Engineer: The target is an anti-sigma factor antagonist from Bacteria candidate phyla, possibly a single domain of it.

Target sequence: MRFTVEIRDGVLLVSLLADLTFDWFMEFDEQIRQALAPQVTHGILDLSRAHHLDSSGLGVIARLHRDLKARGGGLILAGVVPPIDNLLQMVGFHHHLRMYPTLEEALATLRLAPRTPQN

Starting minibinder: SQVERDQERAQELILQLYGLGVAYVLERRKNAPGEKDAELDRIAAQIVRLAREFHRVVARIARAR

Computed backbone of the complex, before any changes:
Amino acid sequence: MRFTVEIRDGVLLVSLLADLTFDWFMEFDEQIRQALAPQVTHGILDLSRAHHLDSSGLGVIARLHRDLKARGGGLILAGVVPPIDNLLQMVGFHHHLRMYPTLEEALATLRLAPRTPQN
Amino acid sequence: SQVERDQERAQELILQLYGLGVAYVLERRKNAPGEKDAELDRIAAQIVRLAREFHRVVARIARAR
């Protein structure tokens, strides 16, 4: 399994379990579109287990952000590790997407409960 | 600044490559395994050209930072 998808309290939550590359970016994109209900406007993409993105992965991120922006919301990036952070800043994505060091911080910005009951 | 212009170009290329990738996969799905398709070859060539430009732009940004 290369990623997980869920809707929680109207928010799209996606976790990468591997690097998002040309090998499977279309499968990812198709499954996200199938999961994305009409009322969903915001998403969180957890990148904590990814160590590299190619142009396909960057393209999926940009496209998903645009789709959510068109719905009145946007995509938030969580768990951005240093190699990914450097790449995102190099291409200028930090000007357009909110990024947080942890999933917990990203969840807090949308008033979602943490996955664990340690509040 | 030149870095900001290069970042804008990189973002344009990312979206163009995404669109060509989608077009490639959709075109490939029309074919039997191993079937030749000239349109698929044209899309692949465009992907290669834009990917080369993307890598040059990102390398330029990296050197300027």
């Amino acid at each position: 399994m290369r990623f997980t998808v869920e809707i929680r309290d109207g928010v799209l939550l996606v976790s990468l379990l591997a690097d998002l590359t040309f090998d499977w970016f279309m499968e990812f994109d198709e499954q996200i579109r199938q999961a994305l209900a009409p009322q969903v406007t915001h998403g969180i993409l957890d990148l904590s287990r990814a160590h590299h993105l190619d142009s396909s992965g960057l393209g999926v991120i940009a496209r998903l952000h645009r789709d959510l922006k068109a719905r009145g919301g946007g995509l938030i990036l969580a768990g951005v590790v240093p190699p990914i952070d450097n790449l995102l800043q190099m291409v200028g994505f930090h000007h357009h997407l909110r990024m947080y060091p942890t999933l917990e911080e990203a969840l807090a910005t949308l008033r979602l409960a943490p996955r664990t009951p340690q509040n | 600044s030149q870095v900001e212009r290069d970042q804008e170009r990189a973002q344009e290329l990312i979206l163009q490559l995404y669109g060509l990738g989608v077009a490639y996969v959709l075109e490939r799905r029309k074919n039997a395994p191993g079937e030749k398709d000239a349109e698929l070859d044209r899309i692949a060539a465009q992907i290669v050209r834009l990917a080369r430009e993307f890598h040059r732009v990102v390398a330029r940004i990296a050197r300027a930072r």

Analyst: Every structure and binding effect here is computed rather than measured.

Engineer: Hypothetically, would editing the binder's Ile61 to Val make binding worse or better?

Analyst: Better, by prediction. Both side chains sit on the second helix against target Met90. With the shorter Val, binder Arg65 gains a hydrogen bond to target Asn86, while binder Gln7 loses one to the Met90 backbone, suggesting that the helices settle differently. This variant becomes the parent sequence.

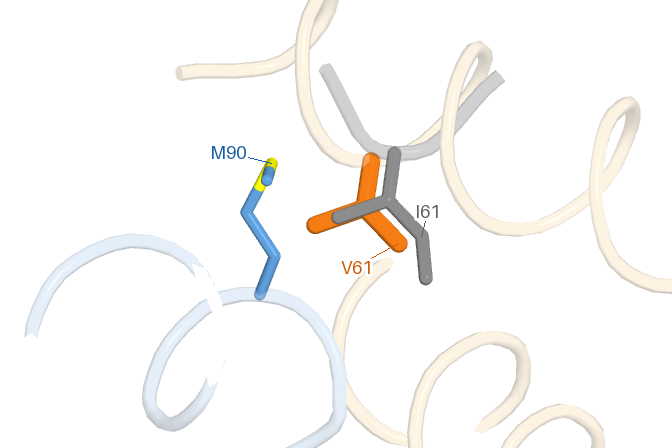
Ile61 to Val beside target Met90, with the old side chain gray, the new one orange and target residues blue. Dashes in these pictures mark polar contacts in a single prediction; the text goes by what most predictions agree on, which may be fewer bonds.

Engineer: Does Tyr24 to Phe improve binding, or is it a liability?

Analyst: It's a large predicted liability. Tyr24, on the first helix, rests against target Phe22, and the variant cannot be placed reliably on the target. Phe keeps the ring, so that contact doesn't explain the drop.

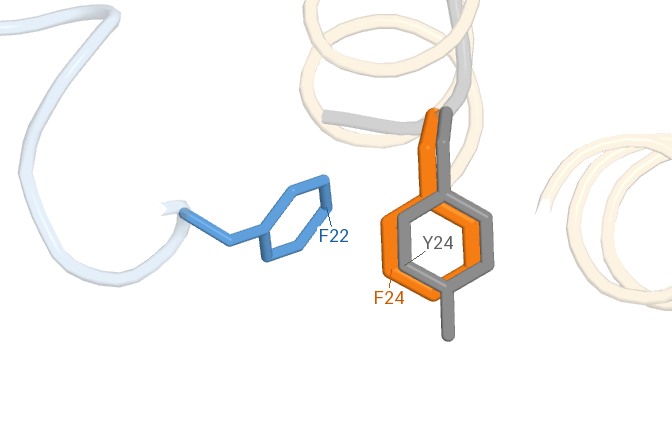
Tyr24 to Phe, overlaid on the earlier design's pose, beside target Phe22.

Engineer: How does Val61 to Phe compare with the parent sequence in affinity?

Analyst: It is predicted to fall far short. Val fits against target Met90, whereas Phe yields no dependable bound arrangement. The ring may be too bulky for that space.

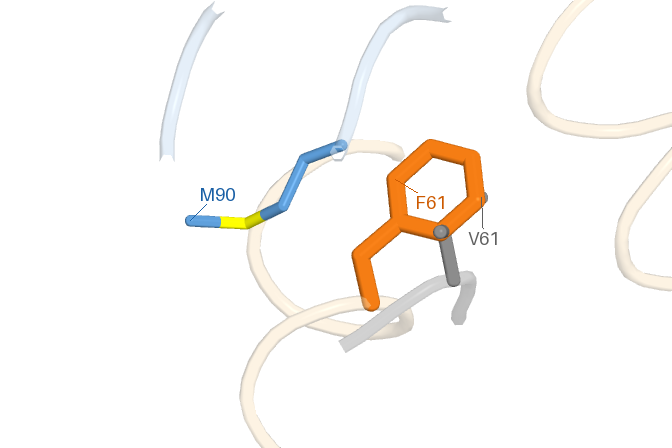
Val61 to Phe beside target Met90.

Engineer: Would Val61 to Ala make binding worse or better?

Analyst: Worse, as modelled. Ala only grazes target Met90, binder Arg65 loses its packing there, and binder Tyr18 stops packing against target Asp29. A methyl group is probably too small to fill the space, and Val stays.

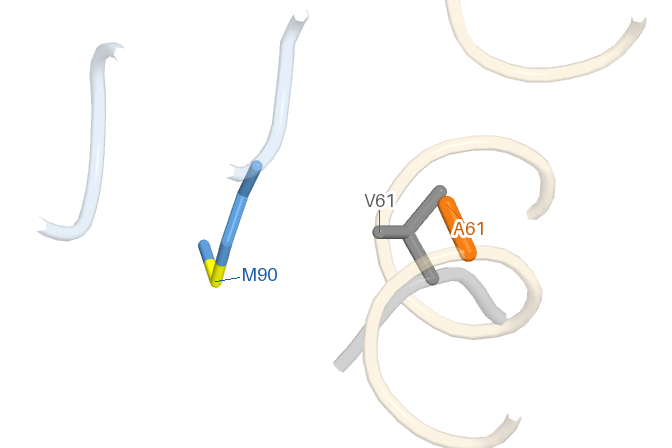
Val61 to Ala beside target Met90.

Engineer: Is Tyr18 to Leu an improvement or a liability?

Analyst: A severe liability in the prediction. From the first helix, Tyr18 lies against target Phe25, Asp29, Gly59, Val60 and Arg63, and hydrogen-bonds to Asp29. With Leu, no convincing complex emerges, plausibly because it offers neither the broad ring nor the polar tip.

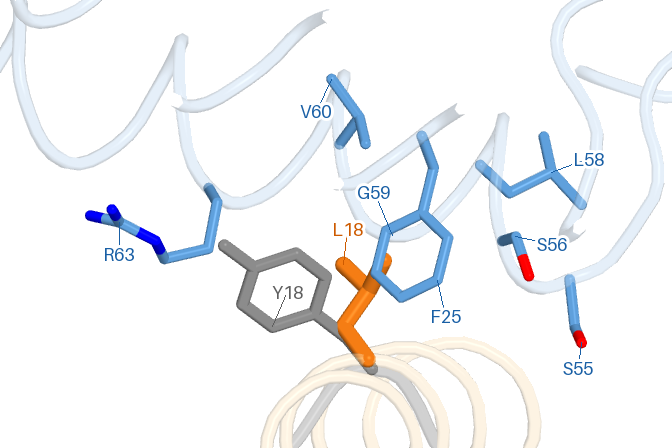
Tyr18 to Leu, overlaid on the earlier design's pose, near target Phe25, Gly59, Val60 and Arg63.

Engineer: How does Phe54 to Trp compare with the parent sequence?

Analyst: Its predicted binding falls short. Phe54, on the second helix, contacts target Val91. Trp also reaches target Leu58, but binder Arg65 loses its hydrogen bond to target Asn86. Accommodating the larger ring may cost more than the added contact returns.

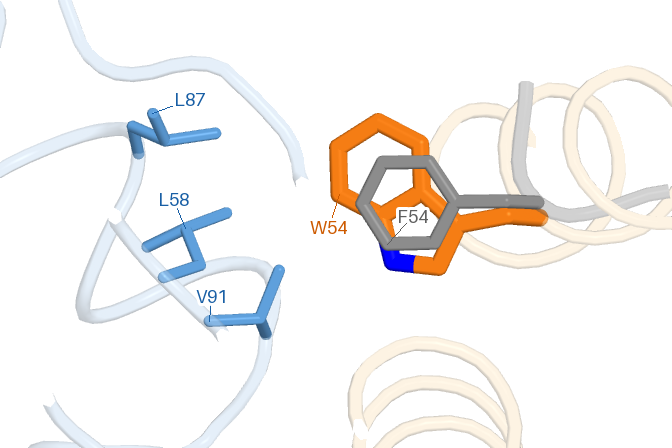
Phe54 to Trp near target Leu58, Leu87 and Val91.

Engineer: Hypothetically, would Gly21 to Gln bind worse or better?

Analyst: Better, by prediction. Gly21, on the first helix, hardly reaches target Phe22 and Phe25. Gln nestles against both and target Ser56, and hydrogen-bonds to target Ser55 and Ser56. Binder Val25 also gains contact with Phe25. Gln seems to fill a gap, its carbons meeting the rings and its amide the serines. It joins the parent sequence.

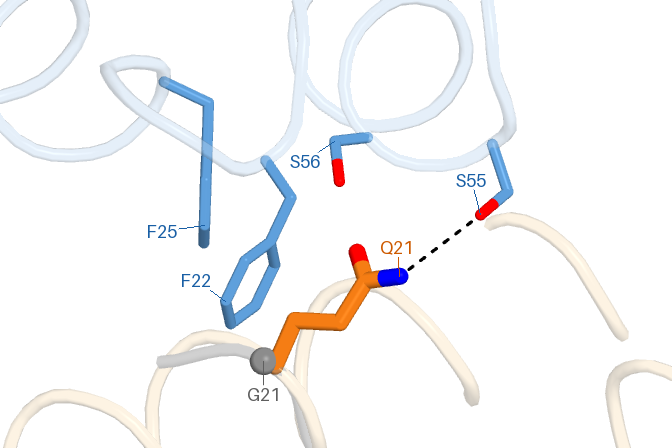
Gly21 to Gln among target Phe22, Phe25, Ser55 and Ser56.

Engineer: Does Gln7 to Tyr help binding or hurt it?

Analyst: It's a predicted liability. Early in the first helix, Gln7 hydrogen-bonds to the backbone of target Gln89 and touches target Val91 and Gly92. Tyr extends that packing to target His94 and His95 but forfeits the bond. Binder Arg65 also switches its hydrogen bond from target Asn86 to Gln89. The original bonds may matter more than extra coverage.

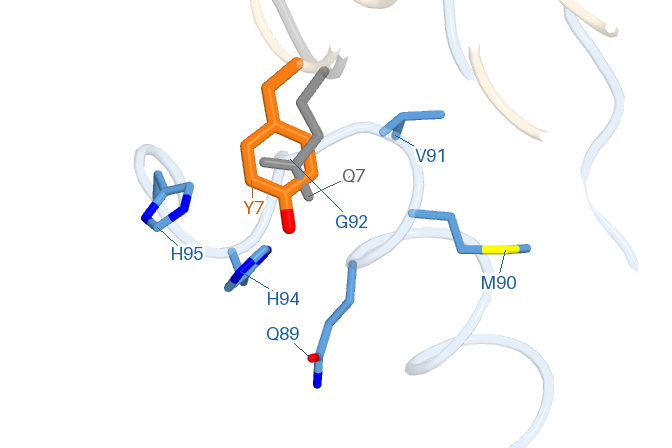
Gln7 to Tyr near target Gln89, Val91, Gly92, His94 and His95.

Engineer: With Gln21 now in the binder, how does Tyr24 to Phe compare?

Analyst: It closely matches the parent sequence in predicted affinity. Either ring lies against target Phe22, so the hydroxyl looks dispensable here. Perhaps Gln21 steadies this region enough to tolerate an edit that was costly before. The parent sequence keeps Tyr.

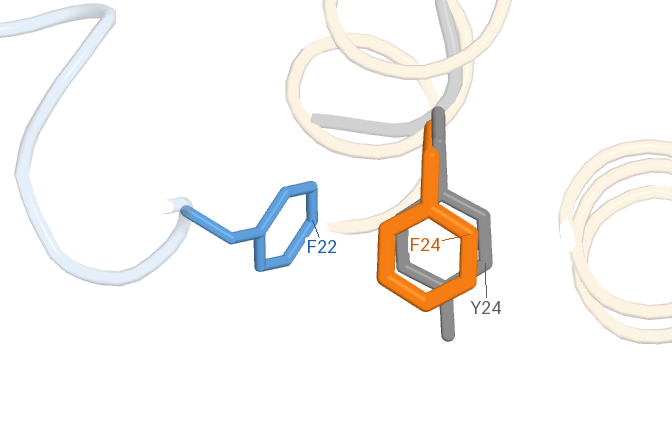
Tyr24 to Phe beside target Phe22.

Engineer: Would Ile14 to Ser make binding worse or better?

Analyst: Far worse, as modelled. Ile14, on the first helix, covers target Leu58, Val91 and Phe93, while Ser keeps only Leu58. Binder Phe54 picks up Leu58, but binder Gln11 and Gln21 lose hydrogen bonds to target His96 and Ser55, respectively, and binder Val25 leaves target Phe25. A small polar group probably leaves this hydrophobic patch underfilled.

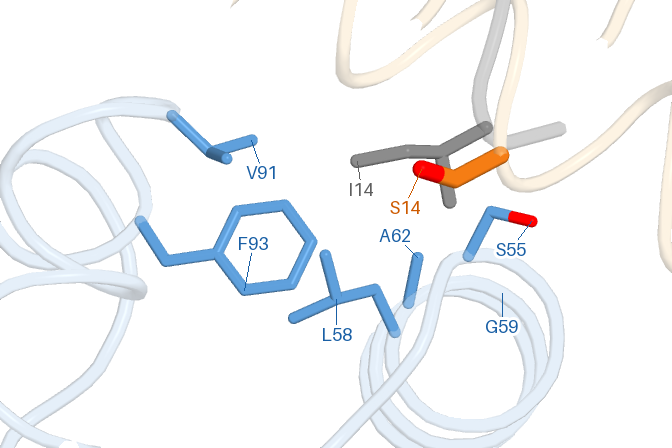
Ile14 to Ser near target Leu58, Val91 and Phe93.

Engineer: Does Tyr18 to Met improve binding, or is it a liability?

Analyst: It's a major predicted liability. Met still touches target Phe25, Gly59, Val60 and Arg63, but loses the hydrogen bonds Tyr makes in this parent sequence to target Asp29, Arg33 and Arg63. Binder Arg29 loses its salt bridge to target Glu30, and binder Val25 its contact with Phe25. As with Leu, hydrophobic bulk alone appears insufficient.

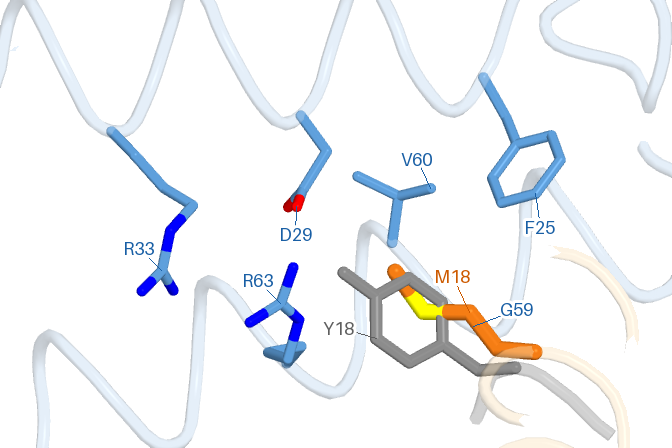
Tyr18 to Met near target Phe25, Asp29, Arg33 and Arg63.

Engineer: How does Gln21 to Tyr measure up against the parent sequence?

Analyst: Its computed binding is about the same. Tyr retains the packing against target Phe22, Phe25 and Ser56, and both touches and hydrogen-bonds to target Ser55, though the Ser56 bond goes. Another sizeable side chain with a polar tip apparently serves. Gln stays.

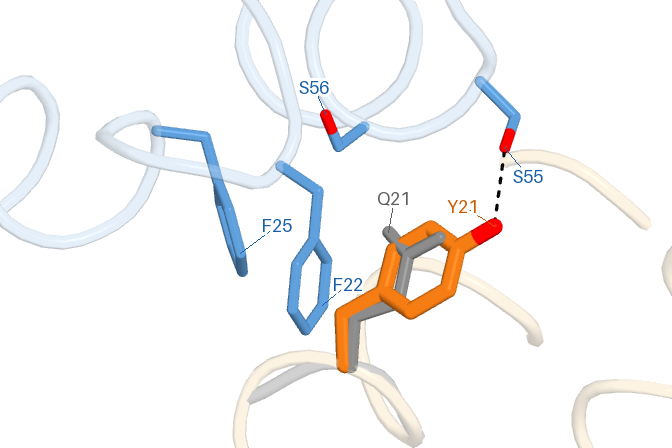
Gln21 to Tyr among target Phe22, Phe25, Ser55 and Ser56.

Engineer: Would Arg28 to Tyr bind worse or better?

Analyst: Much worse, by prediction. Arg28, late in the first helix, only brushes target Phe22, and Tyr makes no lasting contact with the target. These contacts don't account for so large a loss.

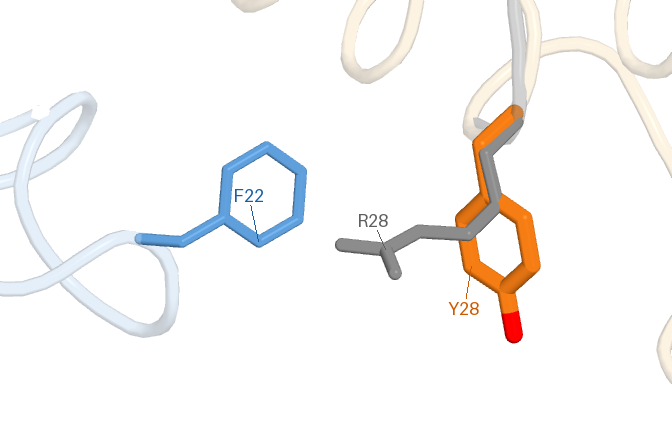
Arg28 to Tyr near target Phe22.

Engineer: Is Leu17 to His an improvement or a liability?

Analyst: A predicted liability. Either residue at this first-helix position just skims target Ser55. Binder Ala62 gains contact with target Met90, but binder Gln21 loses its bond to Ser55 and its packing against target Ser56. The polar ring may disturb its neighbour one turn away.

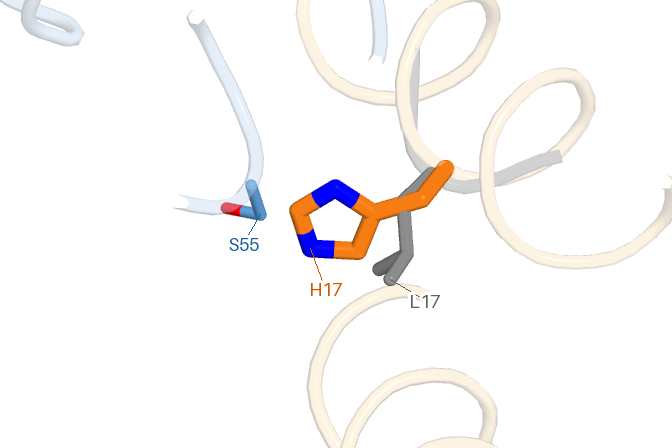
Leu17 to His near target Ser55.

Engineer: I would like to know how Val25 to Pro compares in affinity.

Analyst: It is expected to fall short of the parent sequence. Val25 contacts target Phe22, Phe25 and Met26, while Pro keeps only Met26. Binder Gln21, Tyr24 and Leu26 also lose packing against target Ser56, Phe22 and Met26, respectively. Pro cannot donate a backbone hydrogen bond and probably distorts the first helix.

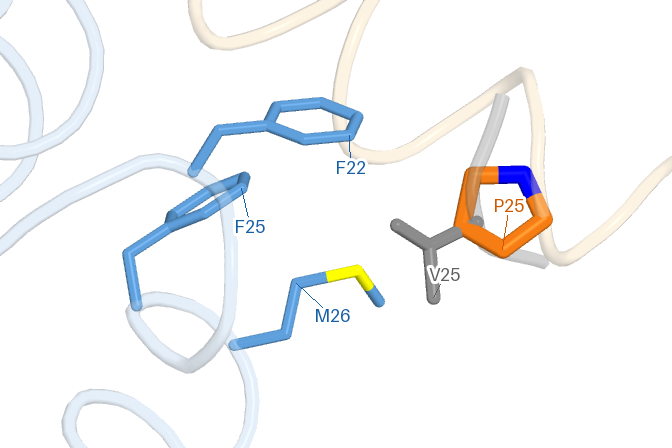
Val25 to Pro beside target Phe22, Phe25 and Met26.

Engineer: Hypothetically, would Leu15 to Ile make binding worse or better?

Analyst: Neither, as modelled. Leu15, on the first helix, has only glancing contact with target Ala62, Arg63 and Arg66, and Ile has none that persists. There seems little to lose here, and Leu stays.

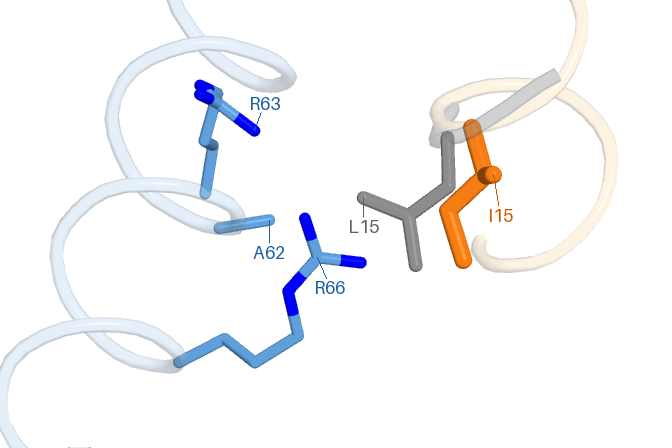
Leu15 to Ile near target Ala62, Arg63 and Arg66.

Engineer: Does Ala51 to Glu improve binding, or is it a liability?

Analyst: It improves predicted binding. Ala51, on the second helix, has no consistent target contact, whereas Glu hydrogen-bonds to target Ser55. Its length likely brings an accepting carboxylate within reach of the serine. Glu51 enters the parent sequence.

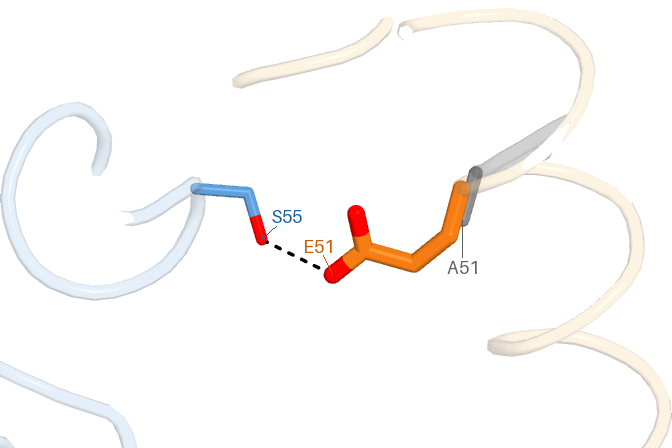
Ala51 to Glu near target Ser55.

Engineer: How does Leu26 to Arg compare with that parent sequence?

Analyst: It's a close match in the prediction. Leu26, on the first helix, leans on target Met26, which Arg scarcely meets. That contact appears to contribute little. Leu is retained.

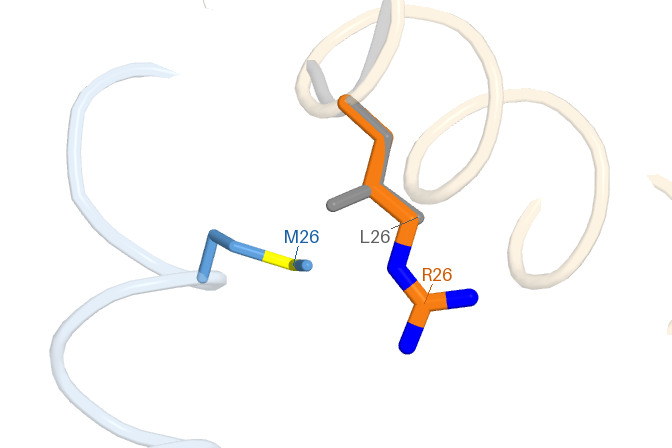
Leu26 to Arg beside target Met26.

Engineer: Would Gln21 to Ala make binding worse or better?

Analyst: Worse, by prediction. Ala still touches target Phe22 and Phe25 but gives up the interactions with target Ser55 and Ser56. Binder Tyr18 gains packing against target Asp29 and loses its bond to target Arg33. Taken with Gly and Tyr at position 21, this suggests that reaching the serines matters.

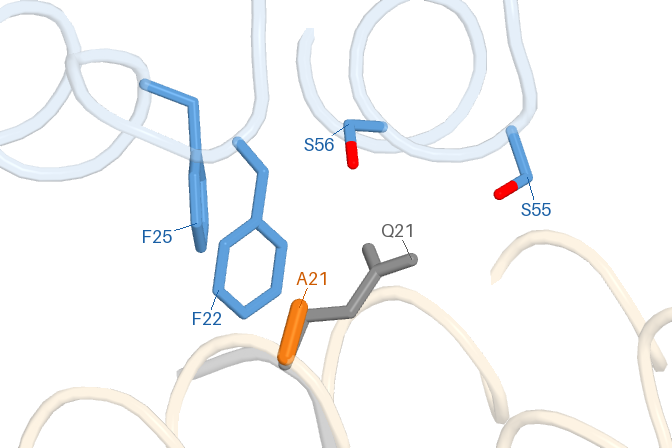
Gln21 to Ala among target Phe22, Phe25, Ser55 and Ser56.

Engineer: Which design is best overall?

Analyst: The one carrying Ile61 to Val, Gly21 to Gln and Ala51 to Glu. Its predicted binding is far better than the starting design's, and its interface is modelled with confidence.

Final sequence: SQVERDQERAQELILQLYGLQVAYVLERRKNAPGEKDAELDRIAAQIVRLEREFHRVVARVARAR

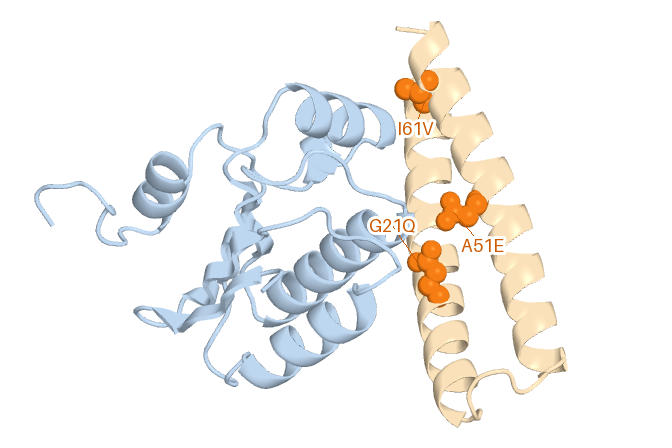
The whole final complex, with the target pale blue, the binder pale orange and side chains that differ from the start as orange spheres.

Engineer: What does this target want from a binder?

Analyst: The predictions favor closely fitted hydrophobic side chains with hydrogen bonds alongside. On the binder's first helix, that means Ile14 against target Leu58, Val91 and Phe93, and Val25 against target Phe22, Phe25 and Met26. Binder Tyr18 supplies both a ring and a hydroxyl, reaching target Asp29 and Arg33, while binder Gln7 bonds to the target backbone. Position 21 favors a long, polar-tipped residue such as Gln or Tyr. On the second helix, the predictions favor Glu51 reaching target Ser55, Phe54 against target Val91, and a medium-small hydrophobe, Val61, against target Met90.

They disfavor a small polar residue at binder position 14, Leu or Met at 18, Gly or Ala at 21, and Pro at 25. Extra bulk at 7, 54 or 61 also costs predicted binding, as does trimming 61 to Ala. Even lightly contacting positions need care: Ile15 and Arg26 are tolerated, but His17 and especially Tyr28 are predicted to weaken binding.